Biochemist: We start with a 64-residue minibinder against a bacterial methyltransferase domain-containing protein.

The target is: MKTQIAFLREFLRNPGAVGAIAPSSPSLAREMVRQAGVLQARTIVEFGPGTGAFTREIVKQAVPEARFLAIERNPTLARILQQELPSVRVCHDSVENLGAILHREGIGQVDCILSGLPWAAFSEQLQDRLLEEACRNLAPRGRFVTFAYLQGLLLPAGRRFARKIRRKFAHTEKSPVVWRNLPPAFVYRCQR

The starting binder is: DDDDDDDEKEREKREEIRKELKKFGVKNKEKLEKLVEVFFEIDFNFSYDKTDFKFMLAFLLLFL

Predicted complex (target, then binder):
């Protein structure tokens, strides 16, 4: 108990460390996939898969006919993930180039986007660029999902991001808190 | 028109949250208002999430 509390306090003091590469629990991965509607999606994009926690759950639940593309900027993580999951198309590129990536892959608009990126740690200008790129490439009623740590809302950056996505998308909802995750997290579900 | 209606709905939501926090003994005004904003920003729904409210409050108080 005390060790977990001390660990959480360090996360608040170092927001970048919290959002760097979160080894996400299976519970958070399942909630992300559920909120995104992966089971019904024909085209799926993942932003920042990292070590592949959400990636593996997407593969598990996507229909075999679905087109699934993961975009990873870190070349080492992209290579490792591609080796571990040969059936997944892993693009070593920046999410800023989503439109160009989709064009090269022969994909039009995307049914759902799942993001593991540390949004609250980004500058507001980067948030705007990435959210615009995501929204522009979603199909009508397509879903964008990302998670947030519960305690992050105690920080102004976390609250500012929450307000930004509520204004950017036609509909925004949150999931119940995933208490089986450390630290506890919830999922924003945003719909075009 | 929609802006005025939205402002009233937001004020009512914050007041609902404030009342619930006071019921659980949050008396410090600075802590109270910070928690109001947390629950407001996640659009907390007291109809579905009453058990979650208690756990969320206990967790957040560790940092305040």
């Amino acid at each position: 108990m005390k060790t977990q509390i001390a660990f959480l306090r360090e996360f608040l003091r170092n927001p970048g460390a919290v959002g760097a590469i979160a080894p996400s629990s299976p519970s958070l991965a399942r909630e992300m996939v559920r909120q995104a509607g992966v089971l019904q999606a024909r085209t799926i994009v993942e932003f920042g898969p990292g070590t592949g926690a959400f990636t593996r759950e997407i593969v598990k639940q996507a229909v075999p006919e679905a087109r699934f593309l993961a975009i990873e900027r870190n070349p080492t993580l992209a290579r490792i993930l591609q080796q571990e999951l040969p059936s997944v198309r892993v693009c070593h590129d920046s999410v800023e180039n989503l439109g160009a990536i989709l064009h090269r892959e022969g994909i039009g608009q995307v049914d759902c986007i799942l993001s593991g990126l540390p949004w609250a740690a980004f500058s507001e200008q980067l948030q705007d660029r990435l959210l615009e790129e995501a929204c522009r490439n979603l199909a009508p009623r397509g879903r964008f999902v990302t998670f947030a740590y519960l305690q992050g809302l105690l920080l102004p950056a976390g609250r500012r991001f929450a307000r930004k996505i509520r204004r950017k998308f036609a509909h925004t909802e949150k999931s119940p808190v995933v208490w089986r995750n450390l630290p506890p997290a919830f999922v924003y579900r945003c719909q075009r | 028109d929609d802006d005025d209606d939205d402002d009233e709905k937001e004020r009512e939501k914050r007041e609902e949250i404030r009342k619930e926090l006071k019921k659980f003994g949050v008396k410090n005004k600075e802590k109270l208002e910070k928690l109001v904003e947390v629950f407001f920003e996640i659009d907390f729904n007291f109809s579905y999430d009453k058990t979650d409210f208690k756990f969320m409050l206990a967790f957040l108080l560790l940092f305040l």

How does it sit?

Structural biologist: Its second and third helices cover a largely hydrophobic patch. In helix 2, Val38 and Ile42 meet the target's Leu153, while Glu41 forms salt bridges with target Arg163 and Arg166. Helix 3 lies across target Leu150, Leu154 and Trp179. These structures and the binding effects we discuss may be plausible, but all are computed rather than measured.

Biochemist: Call the best design so far the parent. Would the binder bind better or worse after I42V?

Structural biologist: Neither, it is predicted to be similar, so the parent stays. Binder Ile42 rests against target Leu153, Lys174 and Phe186. Valine is one carbon smaller, but this candidate cannot be placed reliably, so I can't say which contacts survive.

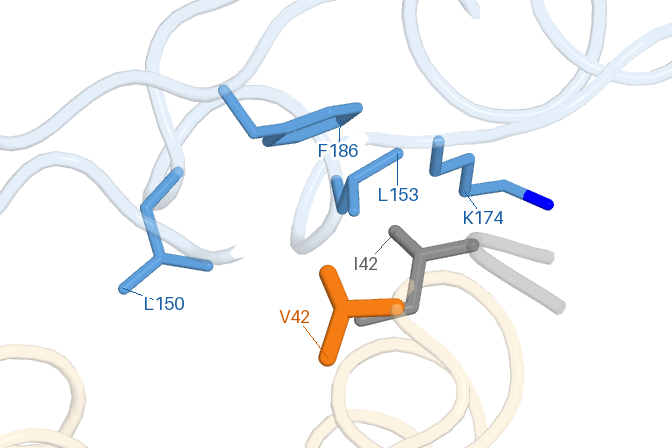
I42V is shown with the old side chain gray, the new one orange, and target Leu150, Leu153, Lys174 and Phe186 blue. Each close-up shows one of several predicted models, with close polar atoms joined by dashes; some don't hold up in repeat predictions, and the text doesn't count them.

Biochemist: Does binding get worse or better with M56I?

Structural biologist: Most likely neither, by the prediction, and methionine stays. In helix 3, Met56 touches target Leu150, Val177 and Trp179. Isoleucine is also hydrophobic, which may make it a passable substitute, though its pose is uncertain.

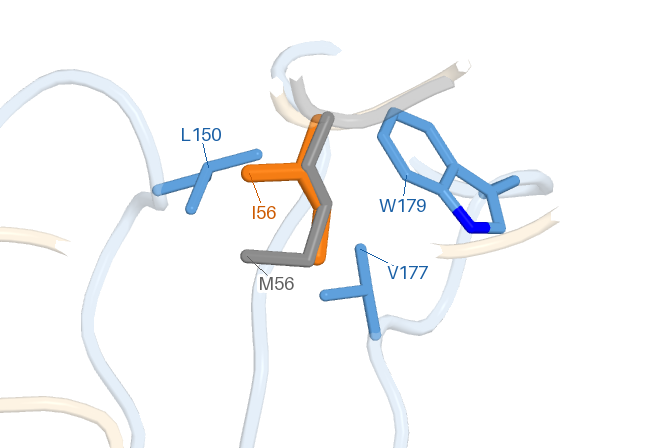
M56I is laid onto the parent's pose beside target Leu150, Val177 and Trp179.

Biochemist: Is F55R likely to make the binder stickier?

Structural biologist: Yes, it is predicted to be stickier, and it becomes the parent. Both residues lie against target Trp179 from helix 3. Arginine may suit that ring through a cation–pi interaction while tolerating water better. Elsewhere, binder Glu41 gains a backbone hydrogen bond to target Lys174 and binder Phe63 reaches target Phe11, while binder Met56 leaves target Val177.

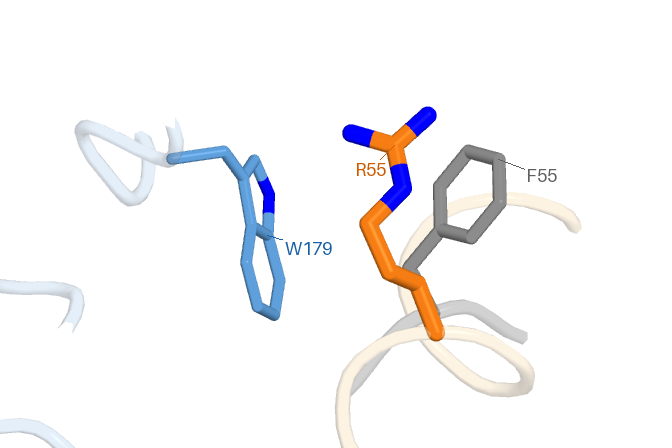
F55R is shown beside target Trp179.

Biochemist: Would it bind better or worse after L60V?

Structural biologist: Worse, in the prediction. Leu60, in helix 3, sits against target Leu150 and Leu154. There is no dependable pose for valine, but it is shorter and less comfortable in a helix, and either could matter.

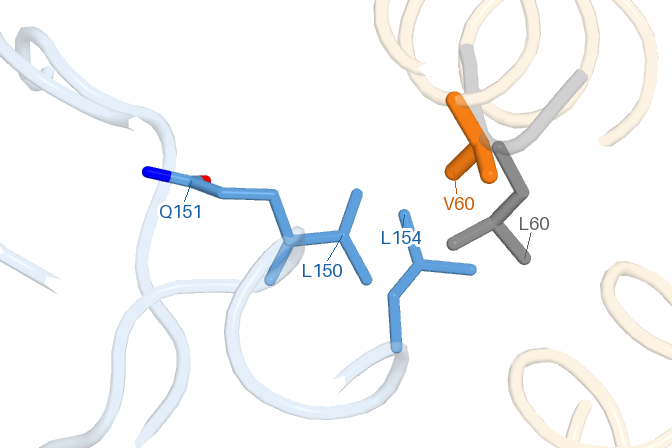
L60V appears with target Leu150, Gln151 and Leu154.

Biochemist: Can you tell me whether binding gets worse or better with L60K?

Structural biologist: Far worse is the expectation, so leucine stays. Again the new contacts are unresolved, but a charge would presumably be costly to bury against two target leucines.

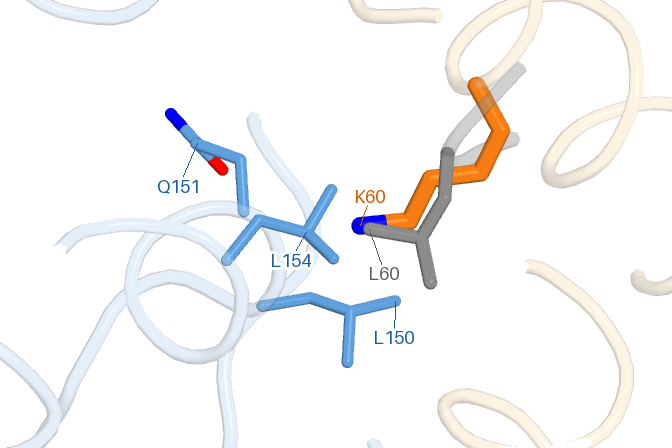
L60K appears with target Leu150, Gln151 and Leu154.

Biochemist: Is F59L likely to tighten binding?

Structural biologist: No, predicted binding weakens, and the parent stands. Phe59, in helix 3, spans target Phe11, Leu150, Gln151, Trp179 and Pro184. Leucine probably cannot fill that space as the ring does, although no trustworthy pose confirms it.

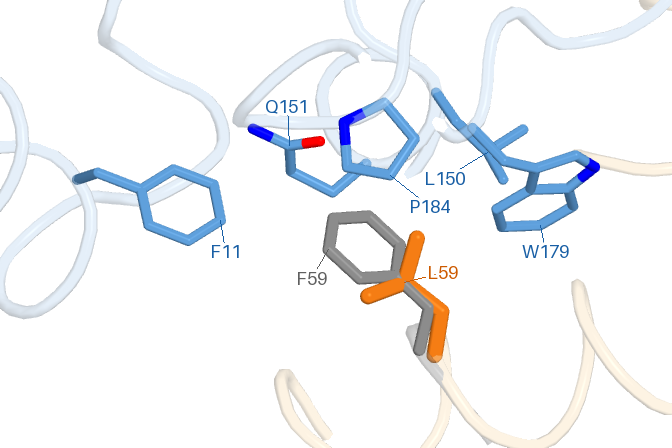
F59L is shown among target Phe11, Leu150, Gln151, Trp179 and Pro184.

Biochemist: Better or worse after F63V?

Structural biologist: Better, as modelled, and this mutation is carried forward. Near the end of helix 3, Phe63 contacts target Phe11, Leu12, Pro15, Gln151 and Leu154, whereas valine only grazes the last two. The contacts don't explain the gain.

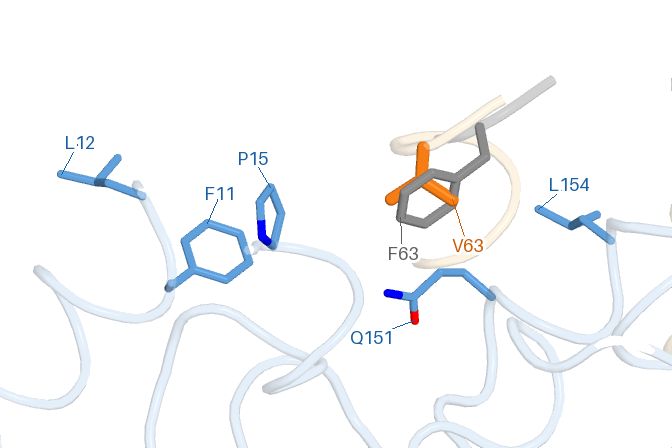
F63V is shown among target Phe11, Leu12, Pro15, Gln151 and Leu154.

Biochemist: Does binding get worse or better with the reversal R55F?

Structural biologist: Far worse, according to the prediction, so arginine stays. Either side chain still meets target Trp179. Arginine has now been favored in two backgrounds, suggesting that its charge or polarity supplies something beyond simple contact.

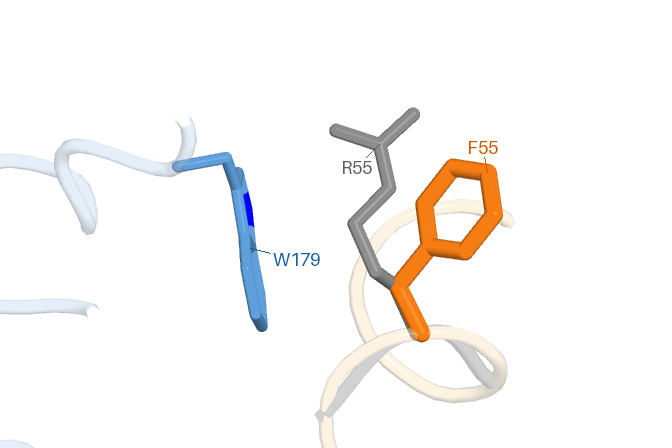
R55F is shown beside target Trp179.

Biochemist: Is E41Y likely to make it stickier?

Structural biologist: No, computed binding is about unchanged, and glutamate stays. Tyrosine gives up helix 2's salt bridges to target Arg163 and Arg166, but lies against Arg163 and hydrogen-bonds to it. It keeps the contacts with target Leu153, Arg159 and Ala162, and the backbone hydrogen bond to Lys174. The new interactions may offset the lost ones.

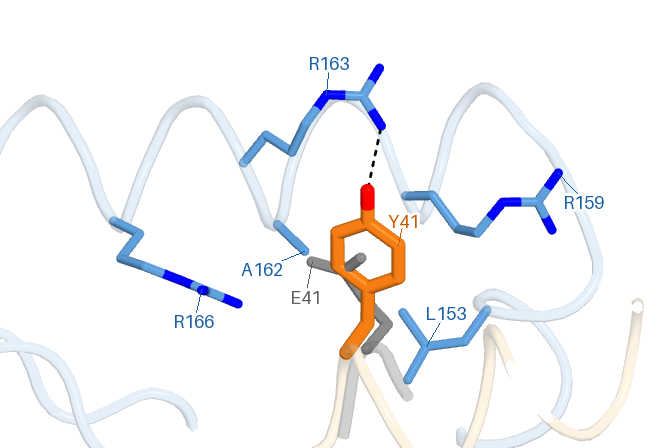
E41Y appears with target Leu153, Arg159, Ala162, Arg163 and Arg166.

Biochemist: Would it bind better or worse after I42L?

Structural biologist: Better, by the prediction, making this the parent. Leucine touches the same target residues, Leu153, Lys174 and Phe186, while binder Phe59 and Val63 both gain contact with target Leu12. Moving the side chain's branch away from the backbone may favor helix 2 and help the whole binder settle.

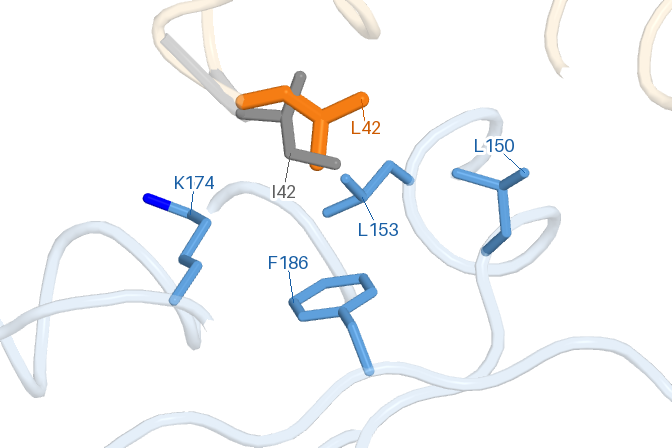
I42L is shown with the old binder laid onto the new pose, near target Leu150, Leu153, Lys174 and Phe186.

Biochemist: Does binding get worse or better with D2E and D52E together?

Structural biologist: It is expected to get better, and both are kept. Position 2, in helix 1, has no lasting target contact either way. In helix 3, Glu52 retains aspartate's hydrogen bond to target Trp179 and adds packing against it. The extra methylene could be the reason, but neither mutation is tested alone.

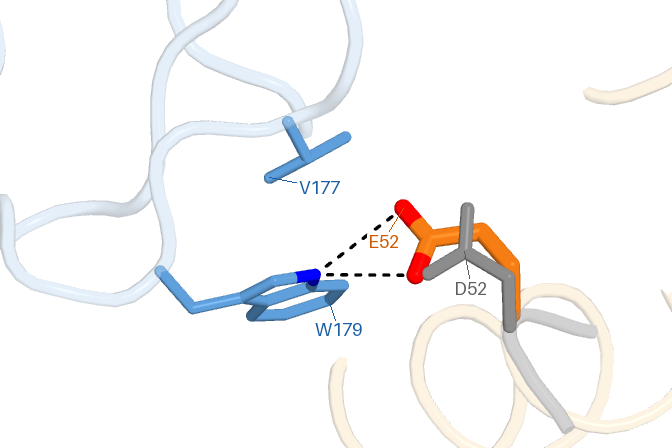
D52E is shown beside target Val177 and Trp179.

Biochemist: Is K34V likely to strengthen its hold?

Structural biologist: No, the predicted hold is similar, so the parent stays. Lys34, in helix 2, just brushes target Leu154, and valine makes fuller contact. Binder Leu60 also gains target Leu150. However, binder Phe59 loses target Leu12, and binder Leu62 loses its backbone hydrogen bond to target Arg9, perhaps cancelling the benefit.

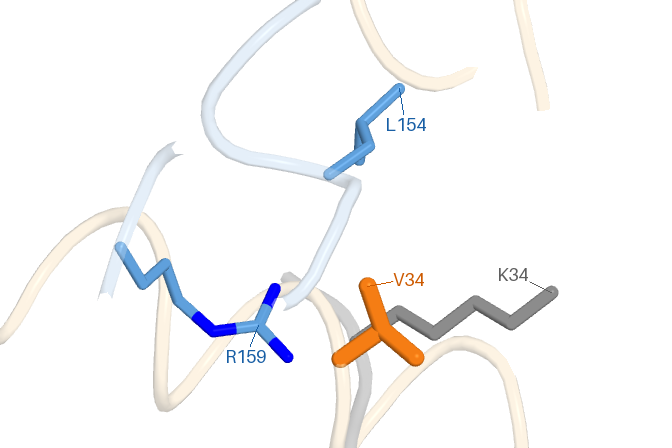
K34V appears with target Leu154 and Arg159.

Biochemist: Would binding be better or worse after E41W?

Structural biologist: Far worse, as computed, and it is dropped. Tryptophan lies against target Arg159, Ala162, Arg163 and Arg166, but both salt bridges and the backbone hydrogen bond to target Lys174 disappear. The pose shifts, separating binder Leu42, Phe59 and Leu62 from their interactions with target Lys174, Leu12 and Arg9, respectively. Since tyrosine is tolerated in an earlier parent, bulk and lost hydrogen bonding seem likelier causes than lost charge alone.

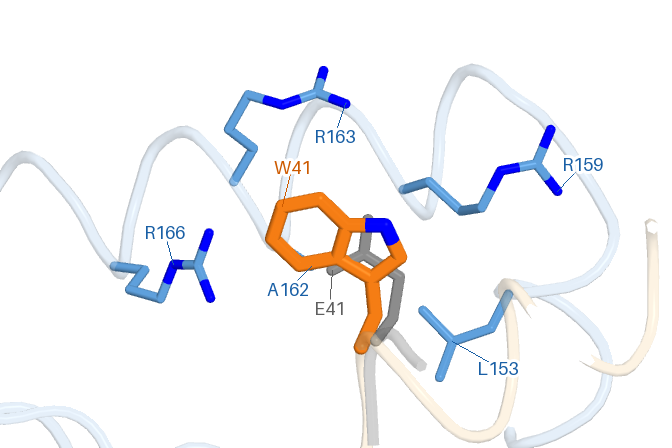
E41W appears with target Leu153, Arg159, Ala162, Arg163 and Arg166.

Biochemist: Can you tell me which way binding goes with L60I?

Structural biologist: It is predicted to get far worse, so leucine remains. Isoleucine keeps target Leu154 and adds Leu150, and helix 2 gains some packing, but binder Leu62 loses its backbone hydrogen bond to target Arg9. Like valine, isoleucine branches next to the backbone, which may disturb the end of helix 3.

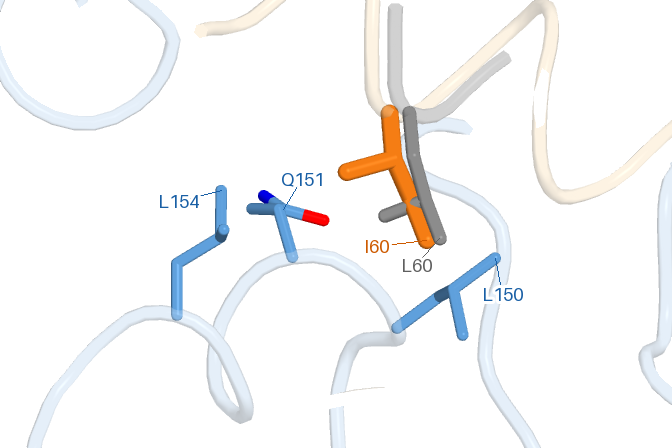
L60I is shown near target Leu150, Gln151 and Leu154.

Biochemist: Is V63D likely to make the binder stickier?

Structural biologist: No, far less sticky in the prediction, and valine stays. In this parent, Val63 touches target Leu12 and makes a backbone hydrogen bond to target Arg13. Aspartate trades these for a salt bridge with target Arg9. Binder Met56 gains target Val177, but binder Phe59 loses target Leu12 and Leu150, and binder Leu62 loses its bond to Arg9. The salt bridge apparently cannot repay those losses.

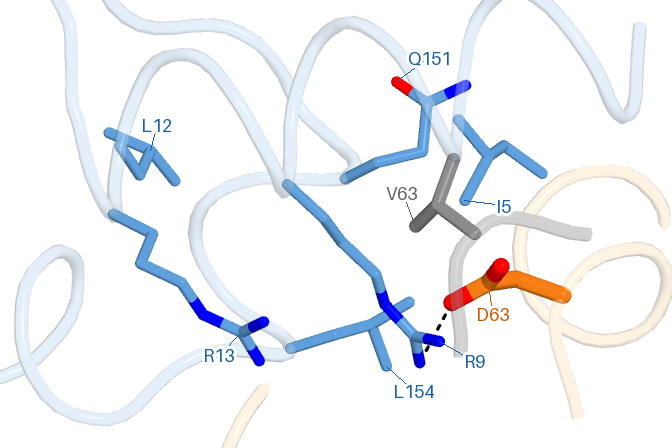
V63D is shown among target Ile5, Arg9, Leu12, Arg13, Gln151 and Leu154.

Biochemist: Better or worse after D43W?

Structural biologist: Far worse, as modelled, so it is not kept. Neither residue at this binder loop position touches the target steadily. Contacts form elsewhere with target Lys174 and Val177, while binder Phe59 and Val63 lose target Leu12, and binder Leu62 loses its bond to target Arg9. The effect looks indirect, perhaps through how the loop positions helix 3.

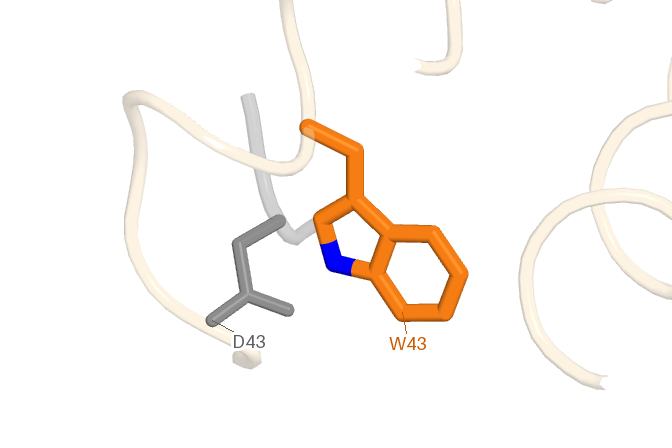
D43W is shown with the old binder laid onto the new pose and no target residue near enough to draw.

Biochemist: Does binding get worse or better with M56I and V63F together?

Structural biologist: Worse, the prediction says, and the parent stands. Binder Ile56 keeps target Leu150 and Trp179 and adds Val177. Binder Phe63 keeps target Leu12 and adds Gln151 and Leu154, but lacks the backbone bond to Arg13. Binder Leu60 gains target Leu150, while binder Leu42 and Phe59 lose target Lys174 and Leu12, respectively. The earlier single mutations point toward phenylalanine as the cause, but this candidate cannot separate the two.

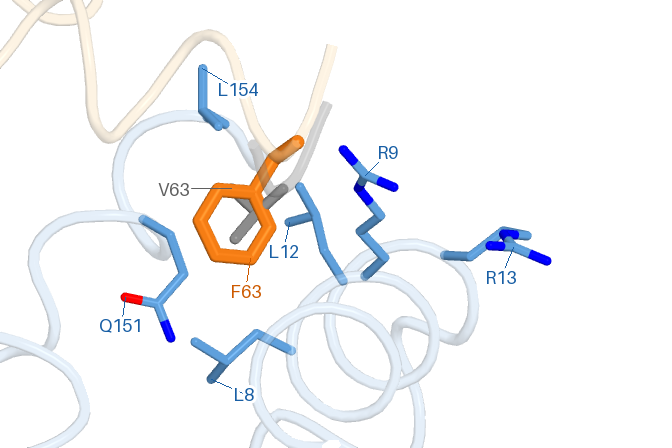
V63F is shown among target Leu8, Arg9, Leu12, Arg13, Gln151 and Leu154.

Biochemist: Which design comes out best overall?

Structural biologist: The one carrying D2E, I42L, D52E, F55R and F63V. It is predicted to bind far better than the start, with a confidently modelled interface.

Its sequence is: DEDDDDDEKEREKREEIRKELKKFGVKNKEKLEKLVEVFFELDFNFSYDKTEFKRMLAFLLLVL

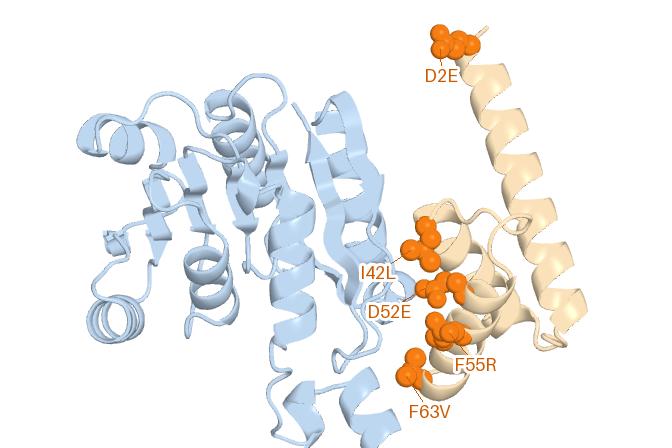
The final complex is shown with the target pale blue, the binder pale orange, and side chains that differ from the start as orange spheres.

Biochemist: So what does this target want from a binder?

Structural biologist: The predictions favor a hydrophobic center with carefully matched shapes. Binder Val38, Leu42, Met56, Phe59 and Leu60 cover the patch around target Leu150, Leu153 and Leu154. Leucine is preferred to isoleucine at 42 and 60, and the aromatic ring to leucine at 59.

Around that center, they favor binder Arg55 against target Trp179, possibly helped by Glu52, and glutamate or tyrosine at 41 facing the target's arginines. A small hydrophobic residue suits position 63, beside target Leu12, with the binder's end making backbone hydrogen bonds to target Arg9 and Arg13.

They argue against lysine, valine or isoleucine at 60, aspartate at 63, phenylalanine at 55 or 63, and tryptophan at 41 or 43. Extra contact at one position often comes with losses elsewhere, so judge each mutation across the whole interface.